The target is actin-depolymerizing factor 1 from the grass family, Poaceae: MSNSASGMAVCDECKLKFLELKAKRSFRFIVFKINEKVQQVVVDRLGQPGESYDDFTACLPADECRYAVFDFDFVTDENCQKSKIFFISWAPDTSRVRSKMLYASSKDRFKRELDGIQVELQATDPSEMSMDIVKSRAL

The starting binder is a 115-residue nanobody (VHH): EVQLVESGGGLVQAGESLRLSCAASGSISEYQNLGWYRQPPGKQREGVAAITSEGTTYYAESVKGRFAISKANAKNTVYLQMNSLRPEDTAVYYCKVSRNFISYWGQGTQVTVSS

Predicted complex (target, then binder):
Amino acid sequence: MSNSASGMAVCDECKLKFLELKAKRSFRFIVFKINEKVQQVVVDRLGQPGESYDDFTACLPADECRYAVFDFDFVTDENCQKSKIFFISWAPDTSRVRSKMLYASSKDRFKRELDGIQVELQATDPSEMSMDIVKSRAL
Amino acid sequence: EVQLVESGGGLVQAGESLRLSCAASGSISEYQNLGWYRQPPGKQREGVAAITSEGTTYYAESVKGRFAISKANAKNTVYLQMNSLRPEDTAVYYCKVSRNFISYWGQGTQVTVSS
Repeated sequence: MSNSASGMAVCDECKLKFLELKAKRSFRFIVFKINEKVQQVVVDRLGQPGESYDDFTACLPADECRYAVFDFDFVTDENCQKSKIFFISWAPDTSRVRSKMLYASSKDRFKRELDGIQVELQATDPSEMSMDIVKSRAL
Repeated sequence: EVQLVESGGGLVQAGESLRLSCAASGSISEYQNLGWYRQPPGKQREGVAAITSEGTTYYAESVKGRFAISKANAKNTVYLQMNSLRPEDTAVYYCKVSRNFISYWGQGTQVTVSS
């Protein structure tokens, strides 16, 4: 492989759980984190199908970075039921600068492992990922 | 790096209006999120209103219908129109812009609403 300075490697579980979300809708969301001890992106939390967007945002740490995917269900202006898979980068202002840099530099490699992401959001606080913003990006 | 300067704060009576401005030292069209936050006395800073680069707005429930956020890209300025002010709106108001995991904050402007 090219060089060891690439972004973090991706644990196989991340890809497998994402495929379950995409193909079977087994999870409403998945939260991922970088485990620096093993230099990999790993699964942090699986969101059950009945959990809400509020449940998702509540599980994001106030002072630590995360990646996430969220299977967002919505109704269009024409009353059509639709869904889109969002990729969310959570980098709160109170998180460590080194962590923000690590997540920023690893993001593109991680996203390439998750085929089928339709919308990307980056948020440094909860108001930047409010439901109104999510809905606007879905439409 | 961008610098943000808020203005328009002051002392007003309940029921009155204020318009806050946030002047940026550089282009604001490059930021994904622009917003207003406030820190009431003795409390944590909380989000008040946000606007995306595409113009979509968000408001905290406590200010919906009373506050309006807007931006003028040509003037590199973000605005917060605050109507029907209440004593609980008393706070230092801050402007914030963000993109690419990085955010920039203004120094804040005091808003005091007396009953």

The site of interest spans helical target residues within V97–K107 and S127–R137, strand residues such as Y67, S89 and Q122, and loop residues such as D93, T124 and D125. Numbering is sequential along each chain and follows no antibody scheme.

All structures and outcomes here come from computer prediction, and none is measured in an assay. Each step makes replacements in the template, the best design so far. The initial template is the starting binder, which has no reliably predicted position on the target.

## Step 1: S98R

The binder's S98, in CDR3, has no dependable contacts in this template. How does S98R change predicted binding?

Result: It erodes predicted binding, and the template stays. The variant also lacks a trustworthy placement, so contacts cannot explain the drop.

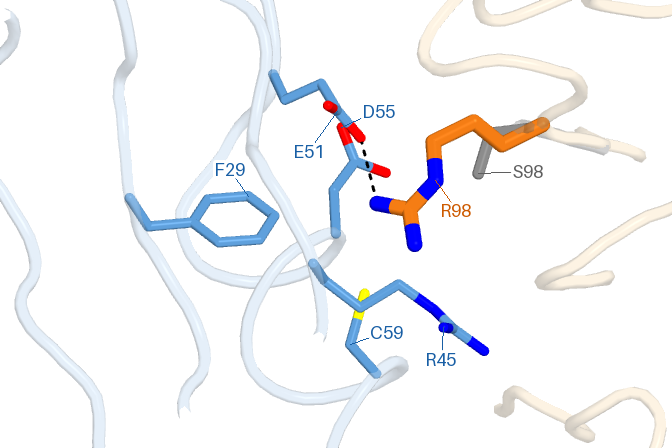
S98R with the old binder laid onto the new pose, showing the old side chain in gray, the new one in orange and target F29, R45, E51, D55 and C59 in blue. Dashes in these pictures mark polar contacts in a single prediction; a bond that most other predictions lack is treated as absent in the text.

## Step 2: K96R

The binder's K96, also in CDR3, likewise has no assignable partners. Is K96R predicted to be a poorer binder than the template?

Result: Yes, poorer, and it is dropped. Arginine keeps the positive charge in a broader head group, but the placement remains too uncertain to say why that hurts.

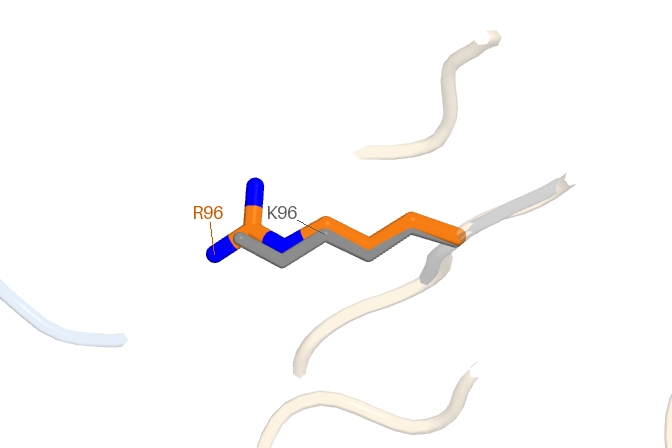
K96R with the old binder laid onto the new pose and no target residue close enough to draw.

## Step 3: Y58W and N100D

Neither the binder's Y58 in CDR2 nor its N100 in CDR3 has reliable contacts. Where does Y58W with N100D stand against the template?

Result: Ahead in predicted binding, and both replacements enter the template. The binder now has a defined position: W58 rests against target S127 and S130, and the backbone of D100 hydrogen-bonds to target Q122. Tryptophan's larger ring may help seat CDR2, and aspartate may influence the shape of CDR3, but neither can be credited alone.

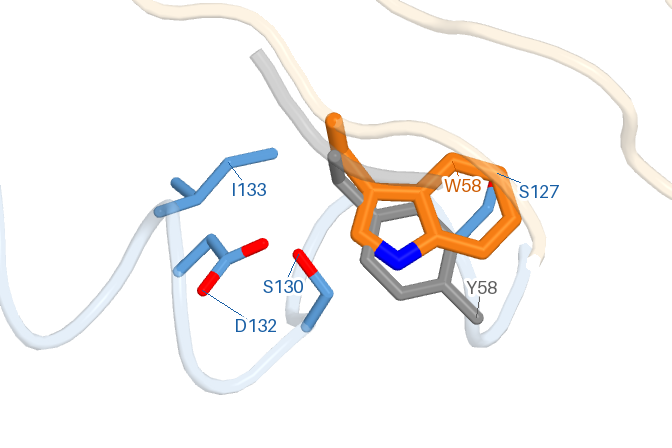
Y58W beside target S127, S130, D132 and I133.

## Step 4: S103G

The binder's S103, in CDR3, hydrogen-bonds to target D93. If only predicted gains are worth keeping, does S103G qualify?

Result: It doesn't; predicted binding is about flat, so serine stays. Glycine has no hydroxyl and only grazes target D93 and T124, which suggests that the hydrogen bond contributes little in this template.

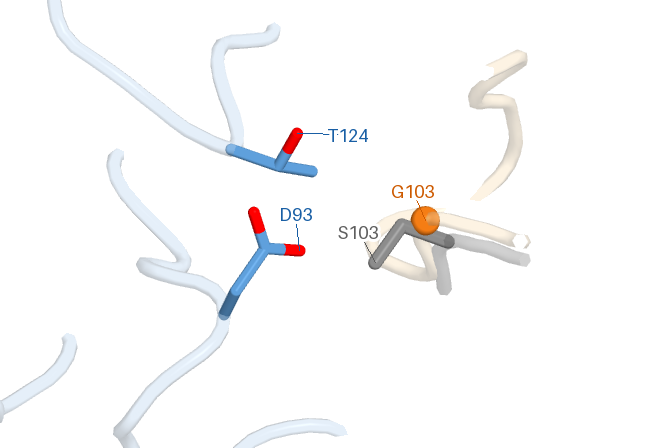
S103G beside target D93 and T124.

## Step 5: T57I and I102N

The binder's T57, in CDR2, just brushes target D132, while its I102, in CDR3, has no consistent partner. Do T57I and I102N make the modelled binder stick better?

Result: No, predicted binding stays roughly where it is, and neither is kept. I57 still only brushes D132, and N102 finds no lasting contact. Changing polarity probably matters little when the side chains hardly reach the target.

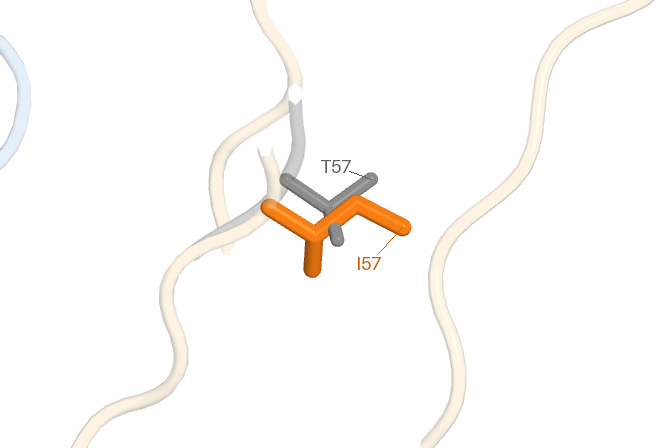
T57I, with no target residue close enough to draw.

## Step 6: N33S

The binder's N33, in CDR1, lies against target E128. What is the expected outcome of N33S?

Result: Binding is likely to be severely impaired, so asparagine stays. The binder loses its reliable placement altogether. Serine is also polar but shorter, so the reach and shape of the amide may be what this position needs.

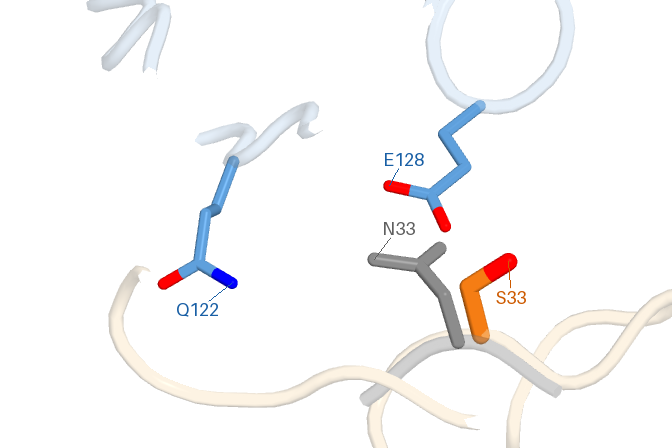
N33S with target Q122 and E128.

## Step 7: I102V

The binder's I102 makes no persistent contact with the target. What does I102V do to predicted binding?

Result: It leaves it about as is, and the template is unchanged. Valine makes no lasting contact either, so trimming one carbon presumably removes nothing the interface uses.

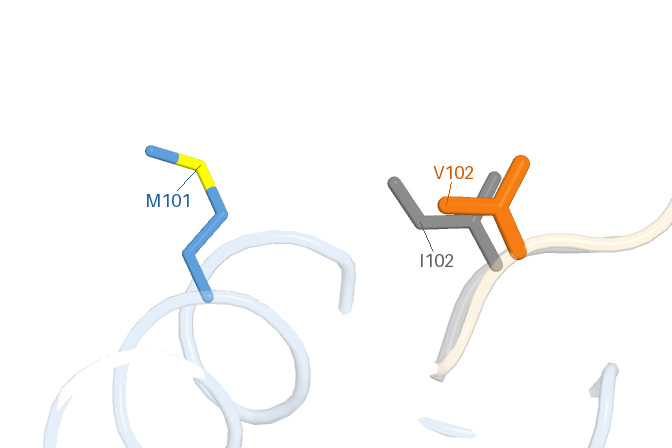
I102V near target M101.

## Step 8: I102F

The template still carries I102 in CDR3, without a regular target partner. Is I102F predicted to be a poorer binder?

Result: No, a far better one, and it becomes the template. F102 lies against target K100 and M101. The binder's F101 also gains contact with target Y67, and its S103 with target T124. The ring probably reaches a nonpolar surface, made of methionine and lysine's hydrocarbon stem, that isoleucine, valine and asparagine miss, and this may settle the rest of the loop.

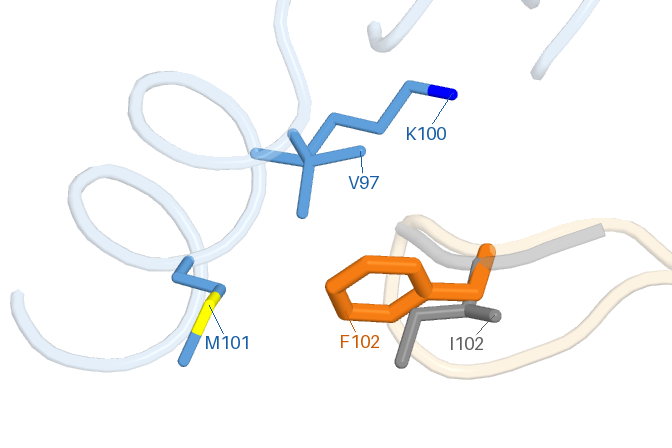
I102F beside target V97, K100 and M101.

## Step 9: S98G

In the current template, the binder's S98 hydrogen-bonds to target E128. Where does S98G stand in predicted binding?

Result: Far behind the template, so serine stays. G98 has no stable contact, the binder's F101 loses target K107, and its S103 loses target T124. Removing the hydroxyl and adding backbone flexibility probably loosens CDR3. Arginine also does worse here, in step 1, consistent with a preference for a small hydrogen-bonding side chain.

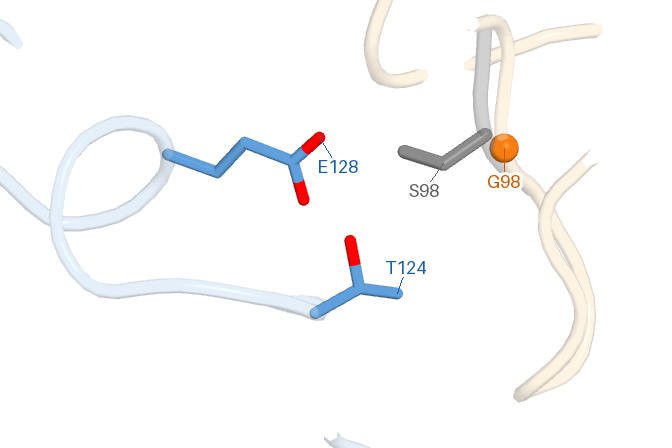
S98G beside target T124 and E128.

## Step 10: T56Y

The binder's T56, in CDR2, sits against target I133 and S136 and hydrogen-bonds to S136. Does T56Y earn a place by raising predicted binding?

Result: It doesn't; the prediction is about flat, and threonine stays. Y56 touches S136 but gives up the hydrogen bond and the contact with I133. Meanwhile, the binder's E54 gains a salt bridge to target R137, and its W58 reaches I133. These gains and losses may roughly cancel.

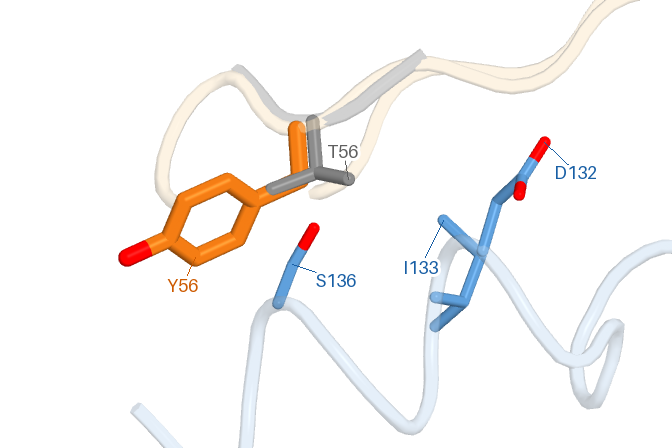
T56Y beside target D132, I133 and S136.

## Step 11: T52L and K96Y

The binder's T52, in CDR2, rests on target I133. Its K96 forms salt bridges with target D93, D125 and E128 and a hydrogen bond with T124. Are T52L and K96Y together expected to tighten binding?

Result: No, they make predicted binding much worse, and both are dropped. The binder can no longer be placed with confidence. Losing a positive charge amid acidic residues is a plausible cause, though the bulkier leucine could also contribute.

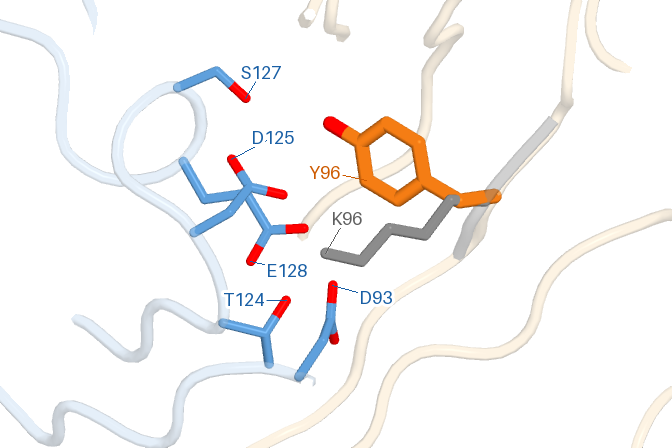
K96Y, with the variant laid onto the earlier design's pose, among target D93, T124, D125, S127 and E128.

## Step 12: K96H

The binder's K96 pairs with the target's acidic D93, D125 and E128 and hydrogen-bonds to T124. What outcome is expected from K96H alone?

Result: Binding is likely to be heavily impaired, with no dependable placement left, so lysine stays. Histidine is shorter and mostly uncharged at neutral pH. Since arginine also does worse in the starting design, the site probably favors lysine's slender shape as well as its charge.

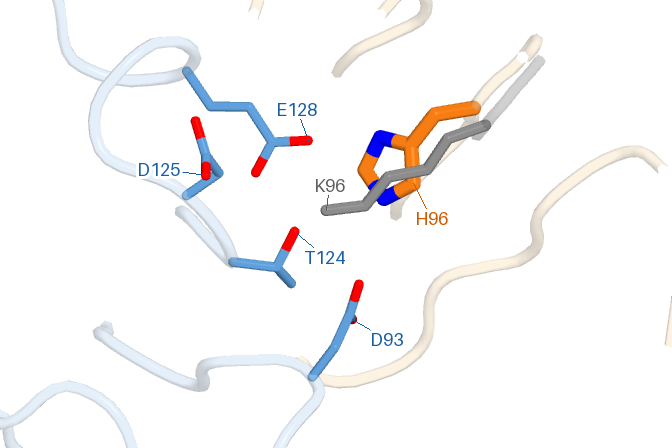
K96H with target D93, T124, D125 and E128.

## Step 13: F101L and F102H

In CDR3, the binder's F101 nestles among target Y67, S89, A91, K100, Y103, A104 and K107, while its F102 covers K100 and M101. How do F101L and F102H change predicted binding?

Result: They erode it sharply, and both phenylalanines stay. L101 keeps S89, A91, Y103 and A104 and meets Q122 through packing and a backbone hydrogen bond, but loses Y67, K100 and K107. H102 still touches K100 and M101. Leucine may underfill the pocket, and polar histidine may suit the methionine surface poorly, but this pair cannot separate the effects.

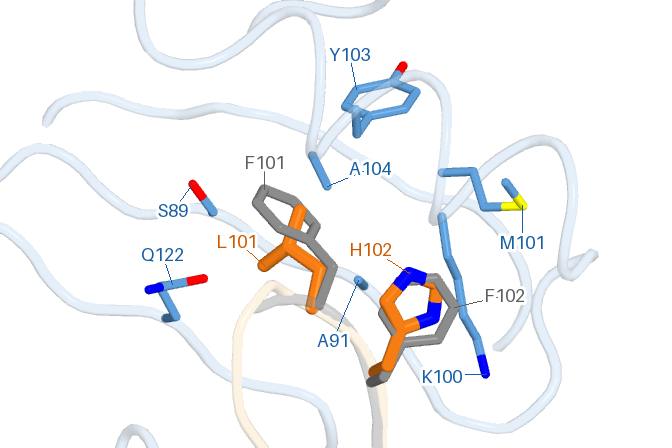
F101L and F102H among target S89, A91, K100, M101, Y103, A104 and Q122.

## Step 14: F102W

The binder's F102 leans on target K100 and M101. Is F102W a poorer binder in the prediction?

Result: No, about equivalent, and phenylalanine is retained. W102 keeps those contacts and extends to target V97. Either large aromatic ring seems to cover this patch adequately, with no clear return on the extra area.

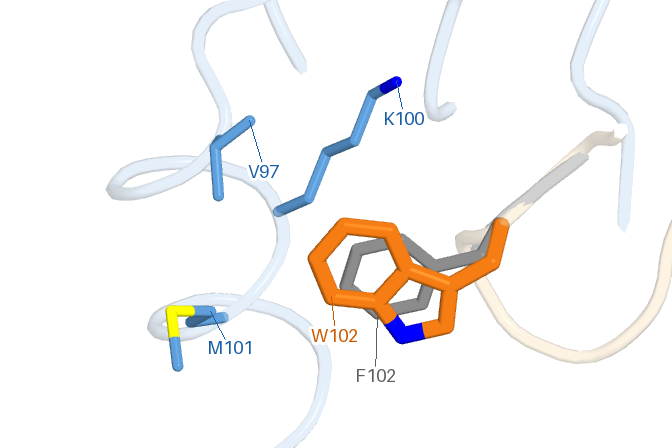
F102W beside target V97, K100 and M101.

## Step 15: N33Y

The binder's N33 now hydrogen-bonds to the backbone of target Q122 as well as touching E128. Where does N33Y stand against the template?

Result: Behind in predicted binding, so asparagine stays. Y33 touches target E128 and I133 but loses the bond to Q122. With both smaller serine and larger tyrosine doing worse, a precisely placed amide seems more valuable here than added packing.

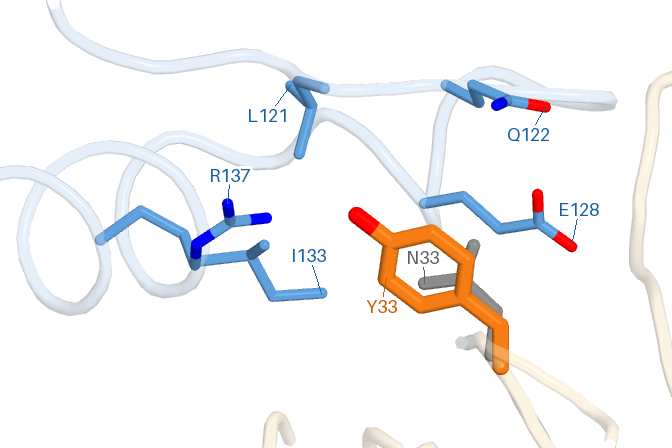
N33Y among target L121, Q122, E128, I133 and R137.

## Step 16: T56A

The binder's T56 contacts target I133 and S136, with a hydrogen bond to the latter. Does T56A qualify as a predicted gain?

Result: It qualifies; predicted binding goes up, and this becomes the template. A56 only skims I133 and S136, but the binder's E54 now lies against target R137 and forms a salt bridge with it, while its W58 reaches I133. Tyrosine at position 56 brings similar neighboring contacts without a net gain. Replacing threonine may therefore let CDR2 settle differently, with small alanine more easily accommodated.

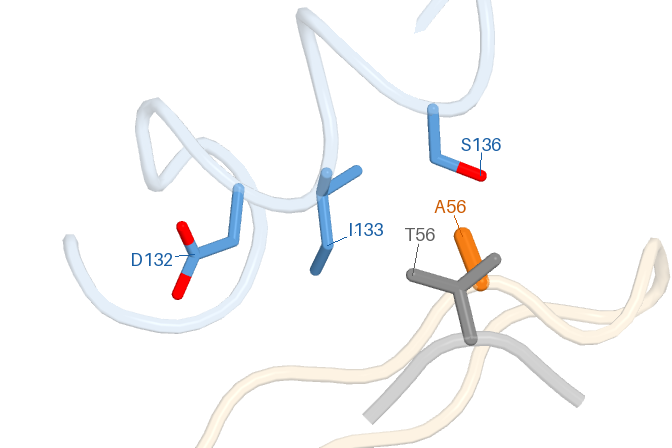
T56A beside target D132, I133 and S136.

## Step 17: T57I

The binder's T57, now next to A56, lightly touches target D132 and I133. Does T57I alone help the modelled binder hold on?

Result: No, predicted binding hardly moves, and threonine stays. I57 makes the same glancing contacts. As in step 5, this position seems too peripheral for a more hydrophobic side chain to matter.

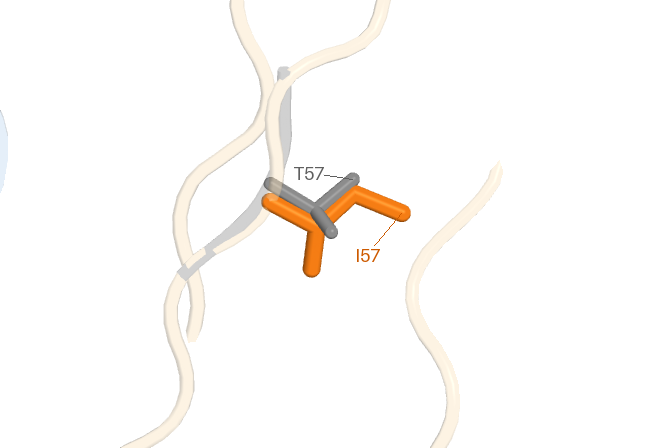
T57I, with no target residue near enough to be shown.

## Step 18: W58H and K96N

The binder's W58 spreads across target S127, S130, D132 and I133. Its K96 forms salt bridges to target D93, D125 and E128 and a hydrogen bond to T124. What is the expected outcome of W58H with K96N?

Result: Binding is likely to be greatly impaired, and neither is kept. The binder's position becomes uncertain again. Losing the lysine could be enough, given step 12, so any cost of the smaller ring at position 58 remains unresolved.

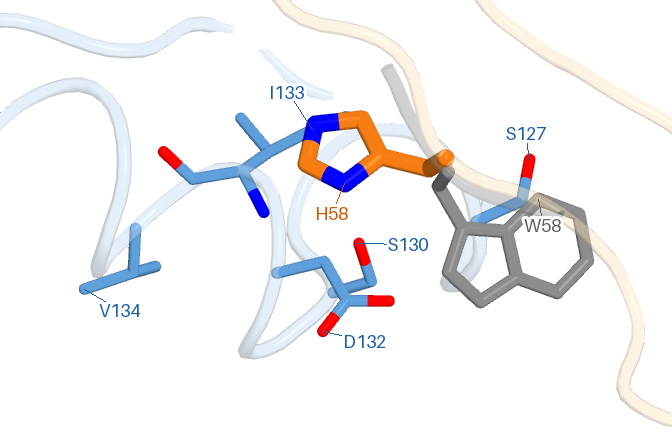
W58H, with the variant laid onto the earlier design's pose, beside target S127, S130, D132, I133 and V134.

## What the target wants

The best design is the template from step 16, carrying T56A, Y58W, N100D and I102F: EVQLVESGGGLVQAGESLRLSCAASGSISEYQNLGWYRQPPGKQREGVAAITSEGATWYAESVKGRFAISKANAKNTVYLQMNSLRPEDTAVYYCKVSRDFFSYWGQGTQVTVSS

Its interface is confidently modelled, and its predicted binding is far better than that of the starting binder.

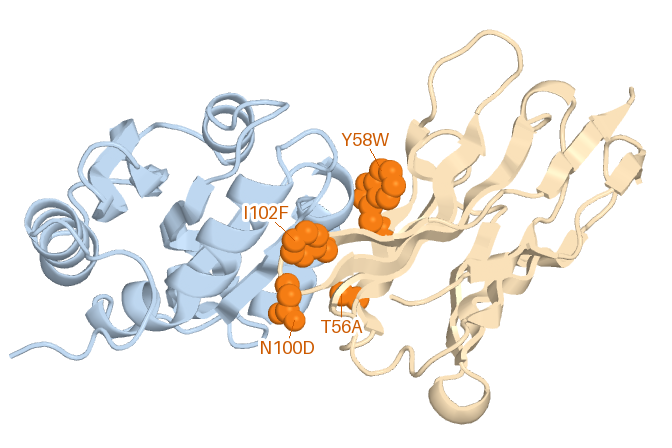
The whole final complex, with the target in pale blue, the binder in pale orange and side chains that differ from the start as orange spheres.

The predictions favor a CDR3 that serves both an acidic patch and a nonpolar one. Binder K96 supplies a slender positive side chain to target D93, D125 and E128, and S98 offers a small hydroxyl to E128. Binder F101 fills the pocket around target Y67, Y103 and A104, though it is never tested alone. Position 102 does best with phenylalanine or tryptophan against target K100 and M101.

In CDR1, the predictions favor asparagine at 33, bonded to the backbone of target Q122. In CDR2, they favor small alanine at 56, with E54 paired to target R137 and W58 lying along target S127–I133. The benefit of W58 is seen only together with D100. The binder's framework also takes part, with Y37 hydrogen-bonding to target D125 and S127 and K64 pairing with D132, although neither is varied.

Binder positions 57 and 103 tolerate the replacements tried but gain nothing from them. The predictions argue against replacing K96, even with arginine, changing the size of N33 or S98, or giving up both phenylalanines at 101 and 102.